User: The target is chaperone modulatory protein CbpM from Paracoccus.

Target sequence: MTQPHYTLTQTLESVGGLTSEQLERYISAGVVVPVQSEQGPLFREIDLARLNLVVDLAEGYHLDEEALALVLSLVDQLHGLRGDMRAILDAVAREPVETRVRLKAAIREVRVVTR

Starting minibinder: MLTEEERFEYSPAALFSRAYVEGELEYALVVLDDGDEDSPRAEALRREIIRRAREEYEERRRARRAR

Predicted structure:
Amino acid sequence: MTQPHYTLTQTLESVGGLTSEQLERYISAGVVVPVQSEQGPLFREIDLARLNLVVDLAEGYHLDEEALALVLSLVDQLHGLRGDMRAILDAVAREPVETRVRLKAAIREVRVVTR
Amino acid sequence: MLTEEERFEYSPAALFSRAYVEGELEYALVVLDDGDEDSPRAEALRREIIRRAREEYEERRRARRAR
Repeated sequence: MTQPHYTLTQTLESVGGLTSEQLERYISAGVVVPVQSEQGPLFREIDLARLNLVVDLAEGYHLDEEALALVLSLVDQLHGLRGDMRAILDAVAREPVETRVRLKAAIREVRVVTR
Repeated sequence: MLTEEERFEYSPAALFSRAYVEGELEYALVVLDDGDEDSPRAEALRREIIRRAREEYEERRRARRAR
């Protein structure tokens, strides 16, 4: 049940190209929100993945922090939609075969029309 | 600990790859056929989609760094 958490130092060592100064700015701007603890800020593995993405975007596209925050907001919405789609698929996968066959046919018909 | 697939979801490849978006529909159709998200076909397709998406992103990244 214990989720690995990373200290600020461990995070800087793990995320290539991330400086202490950058990390402080990203926390202040809400780009990453560490878990607060009695031992200080802790970062989840998903926060490290988010920081790797942030560094790649900032370096590759020369985005200022406002643009970066906008892009990450869209990324969060995309992840939410993908999760919702997977939850729907999981529910449908448990339906009887005749329901699944009918849904598959309907999905293919829509994709053909919208090509 | 996050699985490889969960880490992939938070990678730039999952964001920028059309192969990943297009593969999601193909995967959904296989799951509807098999009634199982983890059937052998579904698992094989999921891995292939991830492989294609990573390859596409790495090609893009190399081109960007060459500039």

All structures and binding effects here are computed predictions, not measurements.

Tell me what R7S/Y57A does to affinity for the target.

Advisor: It leaves predicted affinity about unchanged. Binder R7, in helix 1, gives up a salt bridge to target E45, and Y57, in helix 4, a hydrogen bond to target D56. New helix 1 contacts with target H79 and R86 may compensate. The starting design remains the baseline.

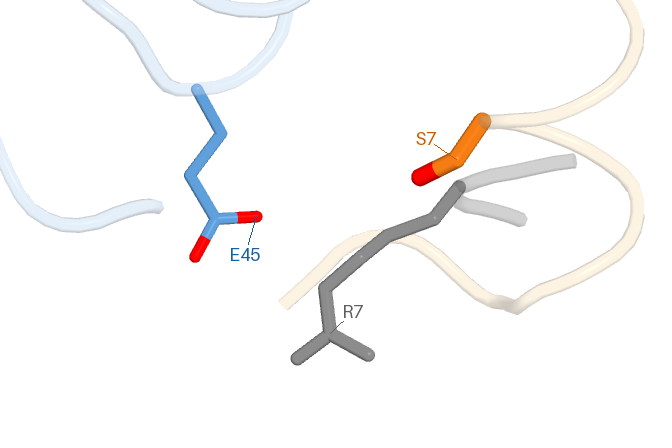
R7S is shown near target E45, with the old side chain gray, the new orange and target residues blue. These views use one predicted model apiece and draw its polar contacts as dashes; a bond that most other predictions lack is treated as absent in the text.

User: Does Y10Q/G35W/E37K impair binding?

Advisor: Yes, predicted binding is severely impaired. In the baseline's loops, Y10 rests against target I46 and H79, G35 grazes target A93 and R100, and E37 meets target D90. The variant cannot be placed reliably, so the cause is unclear.

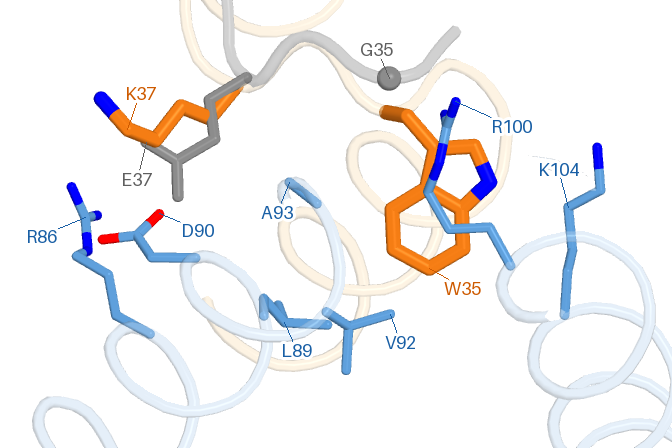
E37K and G35W appear near target D90, A93 and R100.

User: Does L25Y/E37R make this a better binder?

Advisor: Yes, it is predicted to, and it becomes the baseline. Binder position 25, in helix 3, lies against target R111 with either residue. E37R replaces a like-charge pairing with target D90 by a salt bridge. That plausibly helps despite target R86 nearby, though the mutations are not separated.

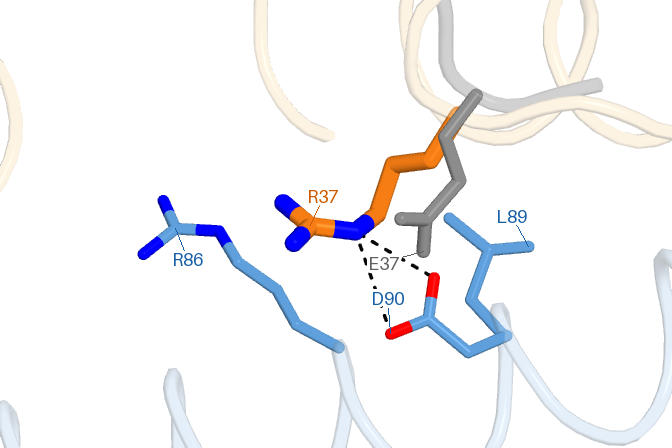
E37R is shown with target R86, L89 and D90.

User: What does G35Y/R64W do to affinity?

Advisor: It lowers predicted affinity sharply. Binder R64 had rested on target G60, with binder G35 close to target A93 and R100. No dependable pose emerges. The loop may need glycine's small size or flexibility, but R64W could also be responsible.

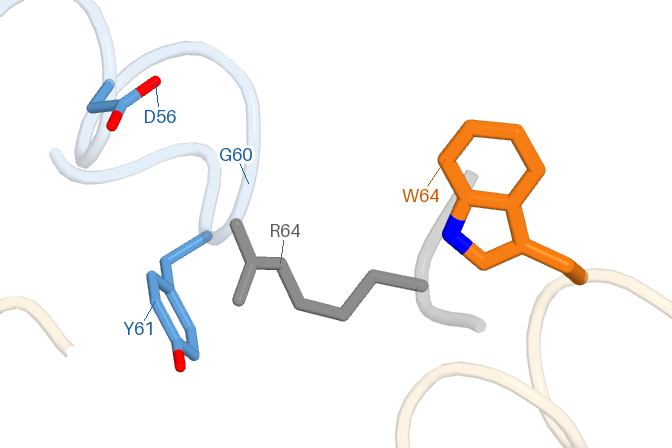
R64W is overlaid on the earlier pose near target D56, G60 and Y61.

User: Does M1V/Y20K/A28F weaken binding?

Advisor: No; modelled binding is left intact, and the baseline stays. Binder V1 meets target P4, and F28 reaches target M85 as well as L89. Binder K20 still lies against target R82, but puts a positive charge beside R86, where tyrosine made a hydrogen bond. Gains and losses may cancel.

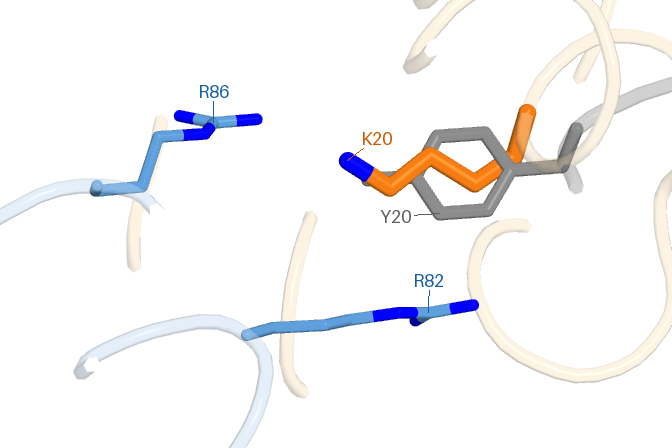
Y20K appears beside target R82 and R86.

User: Is the binder better with E24I/D34S?

Advisor: No, it is predicted to be much the same, so neither is kept. Binder position 24 trades a salt bridge with target R86 for packing against R82 and M85, apparently an even exchange. Binder position 34 only brushes target R100 either way.

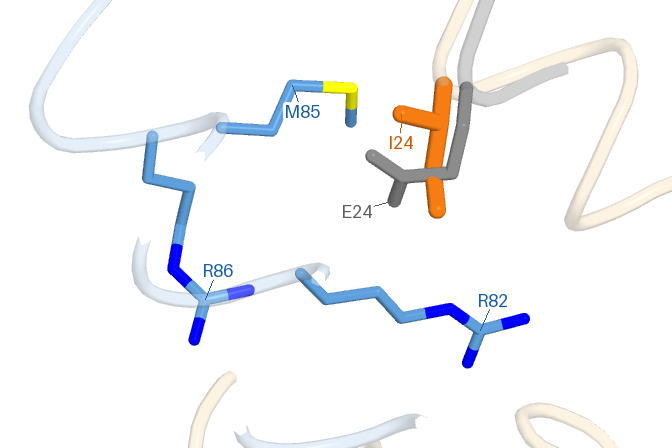
E24I is shown with target R82, M85 and R86.

User: Tell me how Y10F/P12V/E24N affects affinity.

Advisor: It lowers computed affinity. Binder Y10 had nestled among target I46, A49, R50, V75 and H79 and hydrogen-bonded to D76; F10, lacking the hydroxyl, merely grazes target R82. Binder V12 keeps target L53 but loses D56, and N24 loses the bridge to target R86. Any of these could contribute.

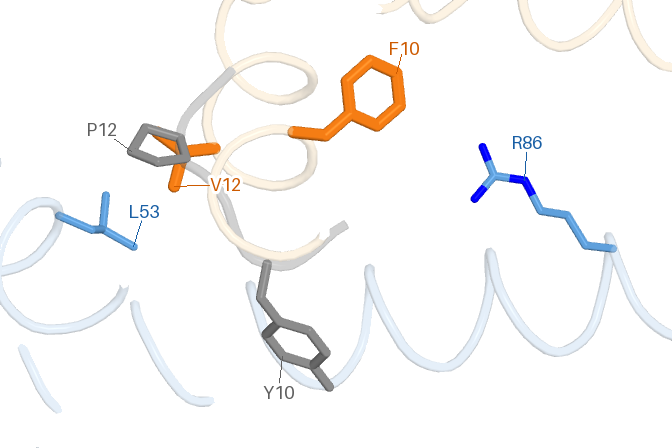
Y10F and P12V appear with target L53 and R86, the old binder overlaid on the new pose.

User: Does E6L impair binding?

Advisor: Yes, predicted binding is greatly impaired. Binder E6, in helix 1, had no steady target contact, so no lost contact of its own explains this. The binder adopts a different pose, with L6 skimming target L89. Perhaps the added hydrophobic group favors another arrangement.

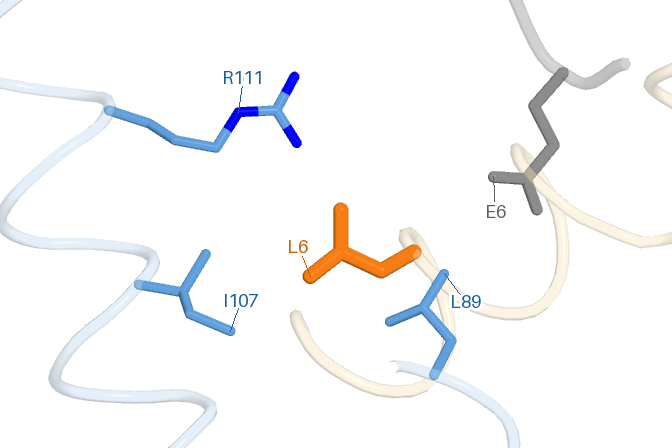
E6L appears with target L89, I107 and R111, the old binder overlaid on the new pose.

User: Does P12Y/E22Q make a better binder?

Advisor: No, a far worse one in the predictions. In binder helix 2, Y12 retains proline's contact with target L53 but not D56. Neutral Q22 loses the salt bridge to target R111, and bridges to target R82 and D56 vanish elsewhere. Both the bulky ring and the missing charge may matter.

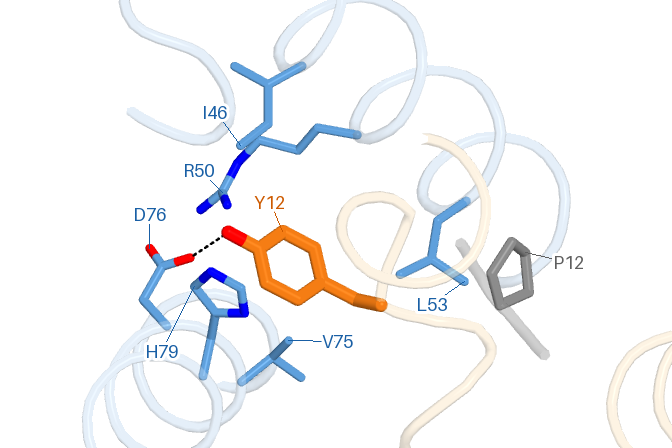
P12Y appears with target R50, L53 and V75, the old binder overlaid on the new pose.

User: What does R60N do to affinity?

Advisor: It leaves expected affinity about level, and the baseline stands. Binder R60, in helix 4, hardly reaches target Y61, and asparagine makes no lasting contact, so there seems little to lose.

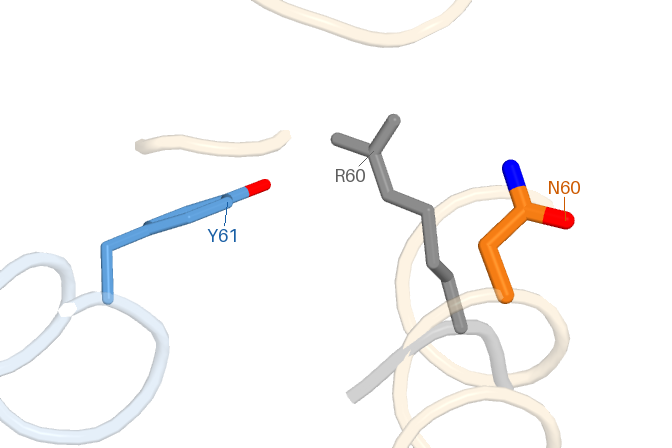
R60N is shown near target Y61.

User: Does D33W harm binding?

Advisor: Yes, modelled binding suffers badly, leaving no trustworthy pose. Binder D33, late in helix 3, had a salt bridge to target K104 and a backbone hydrogen bond to R100. Tryptophan removes the charge and adds bulk, and either could unsettle this end of the interface.

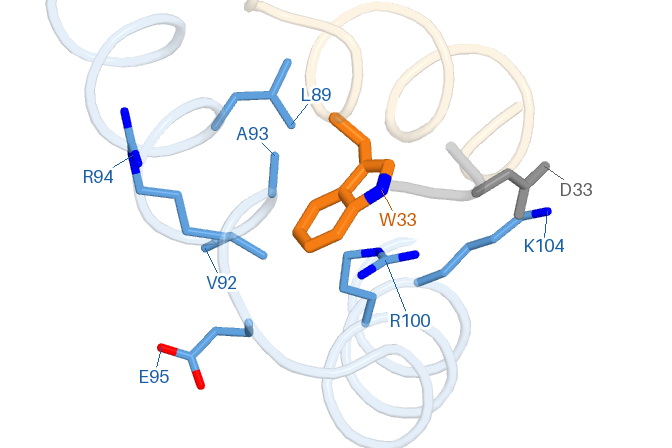
D33W is overlaid on the earlier pose near target A93, R100 and K104.

User: Does Y25L/L29Y improve the binder?

Advisor: No, it is predicted to be no different, and is not kept. Binder L25 still leans on target R111. Binder Y29 adds target I107 to K104 and R108, while binder L32 loses target L89. Both mutated sites seem to accept leucine or tyrosine.

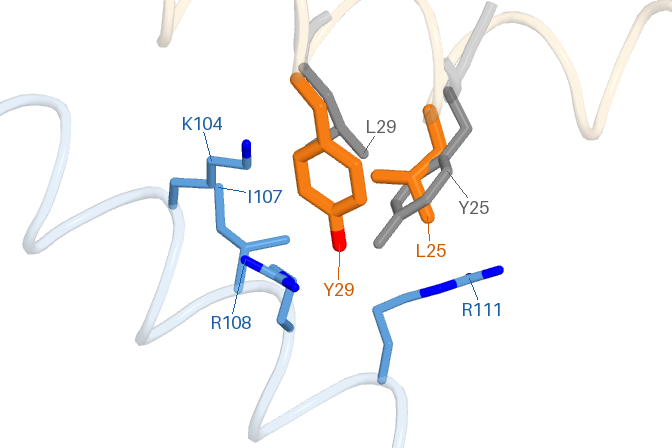
L29Y and Y25L appear with target K104, I107, R108 and R111.

User: Tell me what A14Y/D33Y/R61N does to affinity.

Advisor: It lowers predicted affinity steeply. Binder A14 had a backbone hydrogen bond to target R82, while D33 and R61 formed salt bridges with target K104 and D56. The new placement is uncertain. Losing D33 is a plausible cause, given D33W, but the other mutations may contribute.

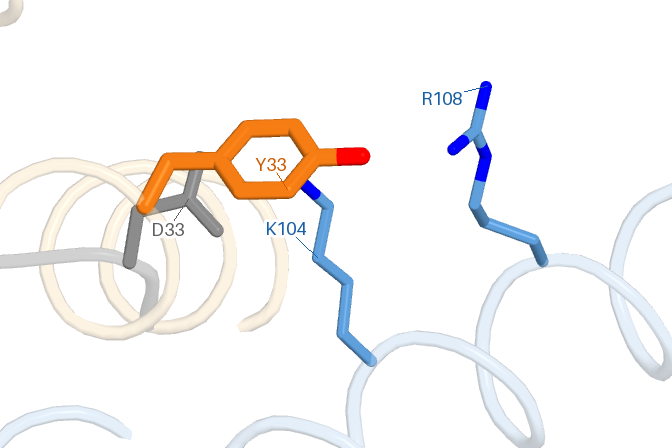
D33Y is overlaid on the earlier pose near target K104 and R108.

User: Does E24L/E43R/R60Y impair binding?

Advisor: No, it improves predicted binding and becomes the baseline. Binder L24 exchanges the bridge to target R86 for packing against R82. In helix 4, R43 has no steady target contact and Y60 only skims target Y61. Binder E6 and E9 gain contacts with target H79, while others to R82 and L57 disappear. No single mutation can be credited.

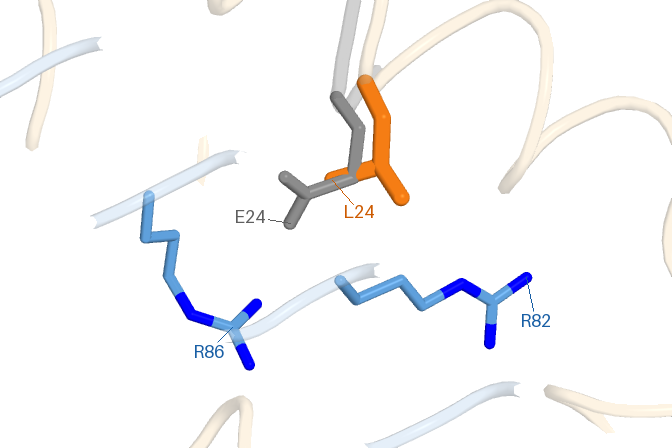
E24L is shown with target R82 and R86.

User: Does V21P make this a better binder?

Advisor: Yes, in the predictions it does, and it joins the baseline. Valine and proline alike scarcely touch target R82, so contacts don't explain the gain. Proline's constrained backbone may help set the beginning of binder helix 3.

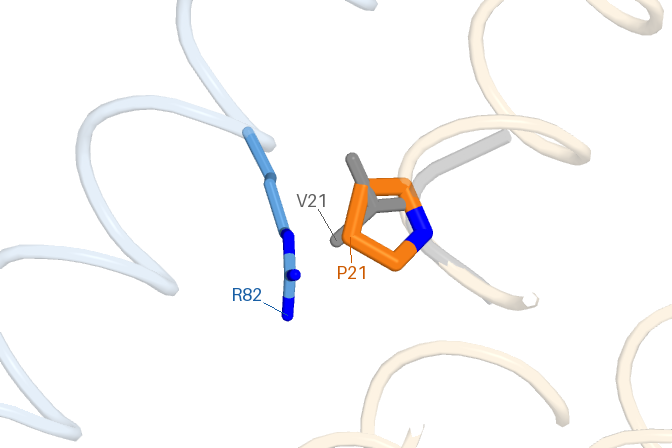
V21P appears near target R82.

User: How does Y20E/D34W/G35Q change affinity?

Advisor: Computed affinity falls a long way. Binder Y20 had lain against target R82, with D34 and G35 at the fringe near target R100. Without a reliable new pose the cause stays open, though replacing G35 again accompanies a large loss.

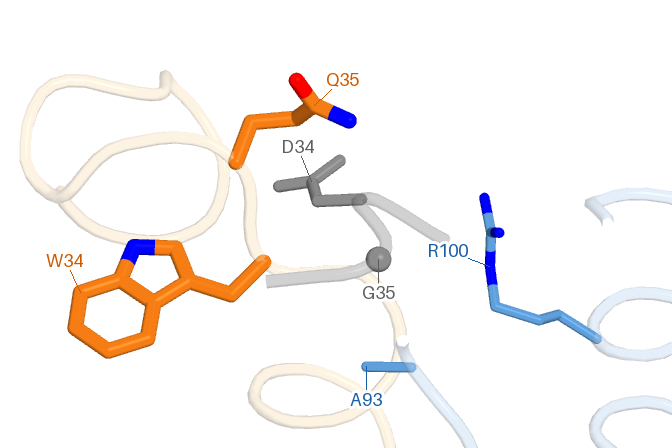
D34W and G35Q are overlaid on the earlier pose near target A93 and R100.

User: Does L32Y/D34F weaken binding?

Advisor: Yes, predicted binding is much weaker, with no settled pose. Binder L32 had fitted against target L89, V92 and K104, its backbone hydrogen-bonded to R100, whereas binder D34 made only glancing contact. Tyrosine may be too large there, but D34F is not ruled out.

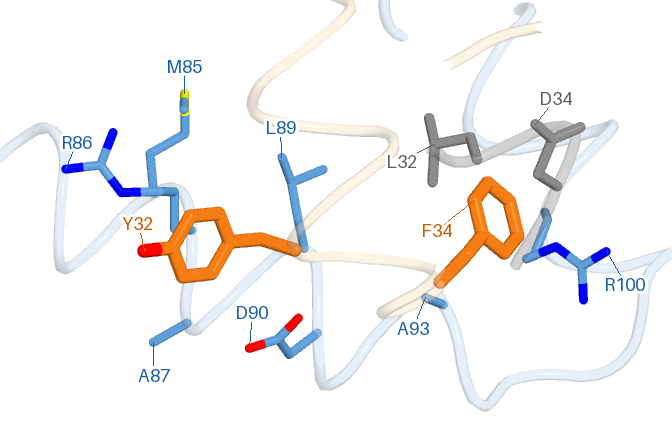
L32Y and D34F are overlaid on the earlier pose near target L89, A93 and R100.

User: Is the binder better with L2T/D33Q?

Advisor: No, it is expected to be far worse, and its placement is unresolved. Binder L2 had packed against target E45 and I46, and D33 had paired with target K104. Threonine offers less nonpolar surface and glutamine no charge, so both anchors could suffer.

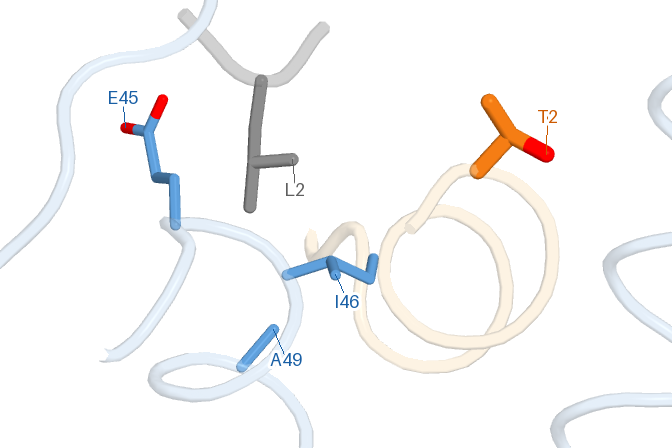
L2T is overlaid on the earlier pose near target E45, I46 and A49.

User: Tell me what E5L/L32E does to affinity.

Advisor: It lowers predicted affinity drastically, and no credible pose remains. E5L removes the binder charge that paired with target R86, while L32E introduces a carboxylate where leucine met nonpolar target L89 and V92. Either mismatch could be costly.

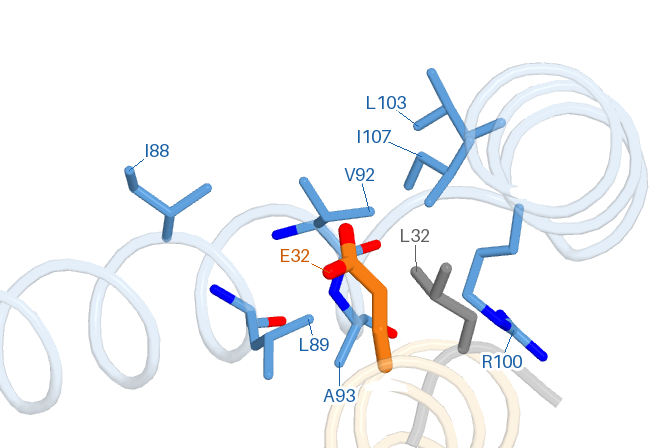
L32E is overlaid on the earlier pose near target L89, V92 and I107.

User: Which design comes out best, and what does this target want?

Advisor: The best carries V21P/E24L/L25Y/E37R/E43R/R60Y and is predicted to bind far better than the start, with a confidently modelled interface.

Final sequence: MLTEEERFEYSPAALFSRAYPEGLYEYALVVLDDGDRDSPRARALRREIIRRAREEYEEYRRARRAR

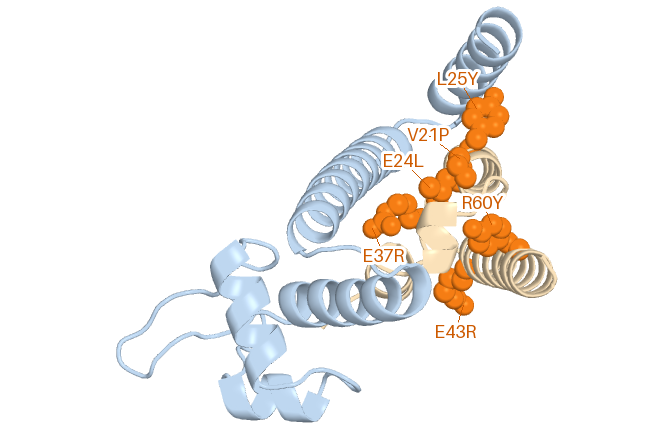
The whole complex shows the target pale blue, the binder pale orange and the changed side chains as orange spheres.

The predictions favor nonpolar packing flanked by complementary charges. On one side, binder L2, Y10, P12 and L15 cover the target surface around I46, L53 and V75, with the tyrosine also hydrogen-bonding to target D76. On the other, binder A28 and L32 meet target L89, while leucine or tyrosine at binder positions 25 and 29 lies along target K104, R108 and R111.

The favored design sets acidic E5 and E9 against target R86, E22 against target R111 and R115, and D33 against target K104, with basic R37 facing target D90. Proline is preferred to valine at binder position 21.

In the binder, the predictions argue most directly against E6L and D33W. They also caution against replacing Y10, P12, L32 or G35, or removing D33's charge in other ways, although that evidence comes from combined mutations.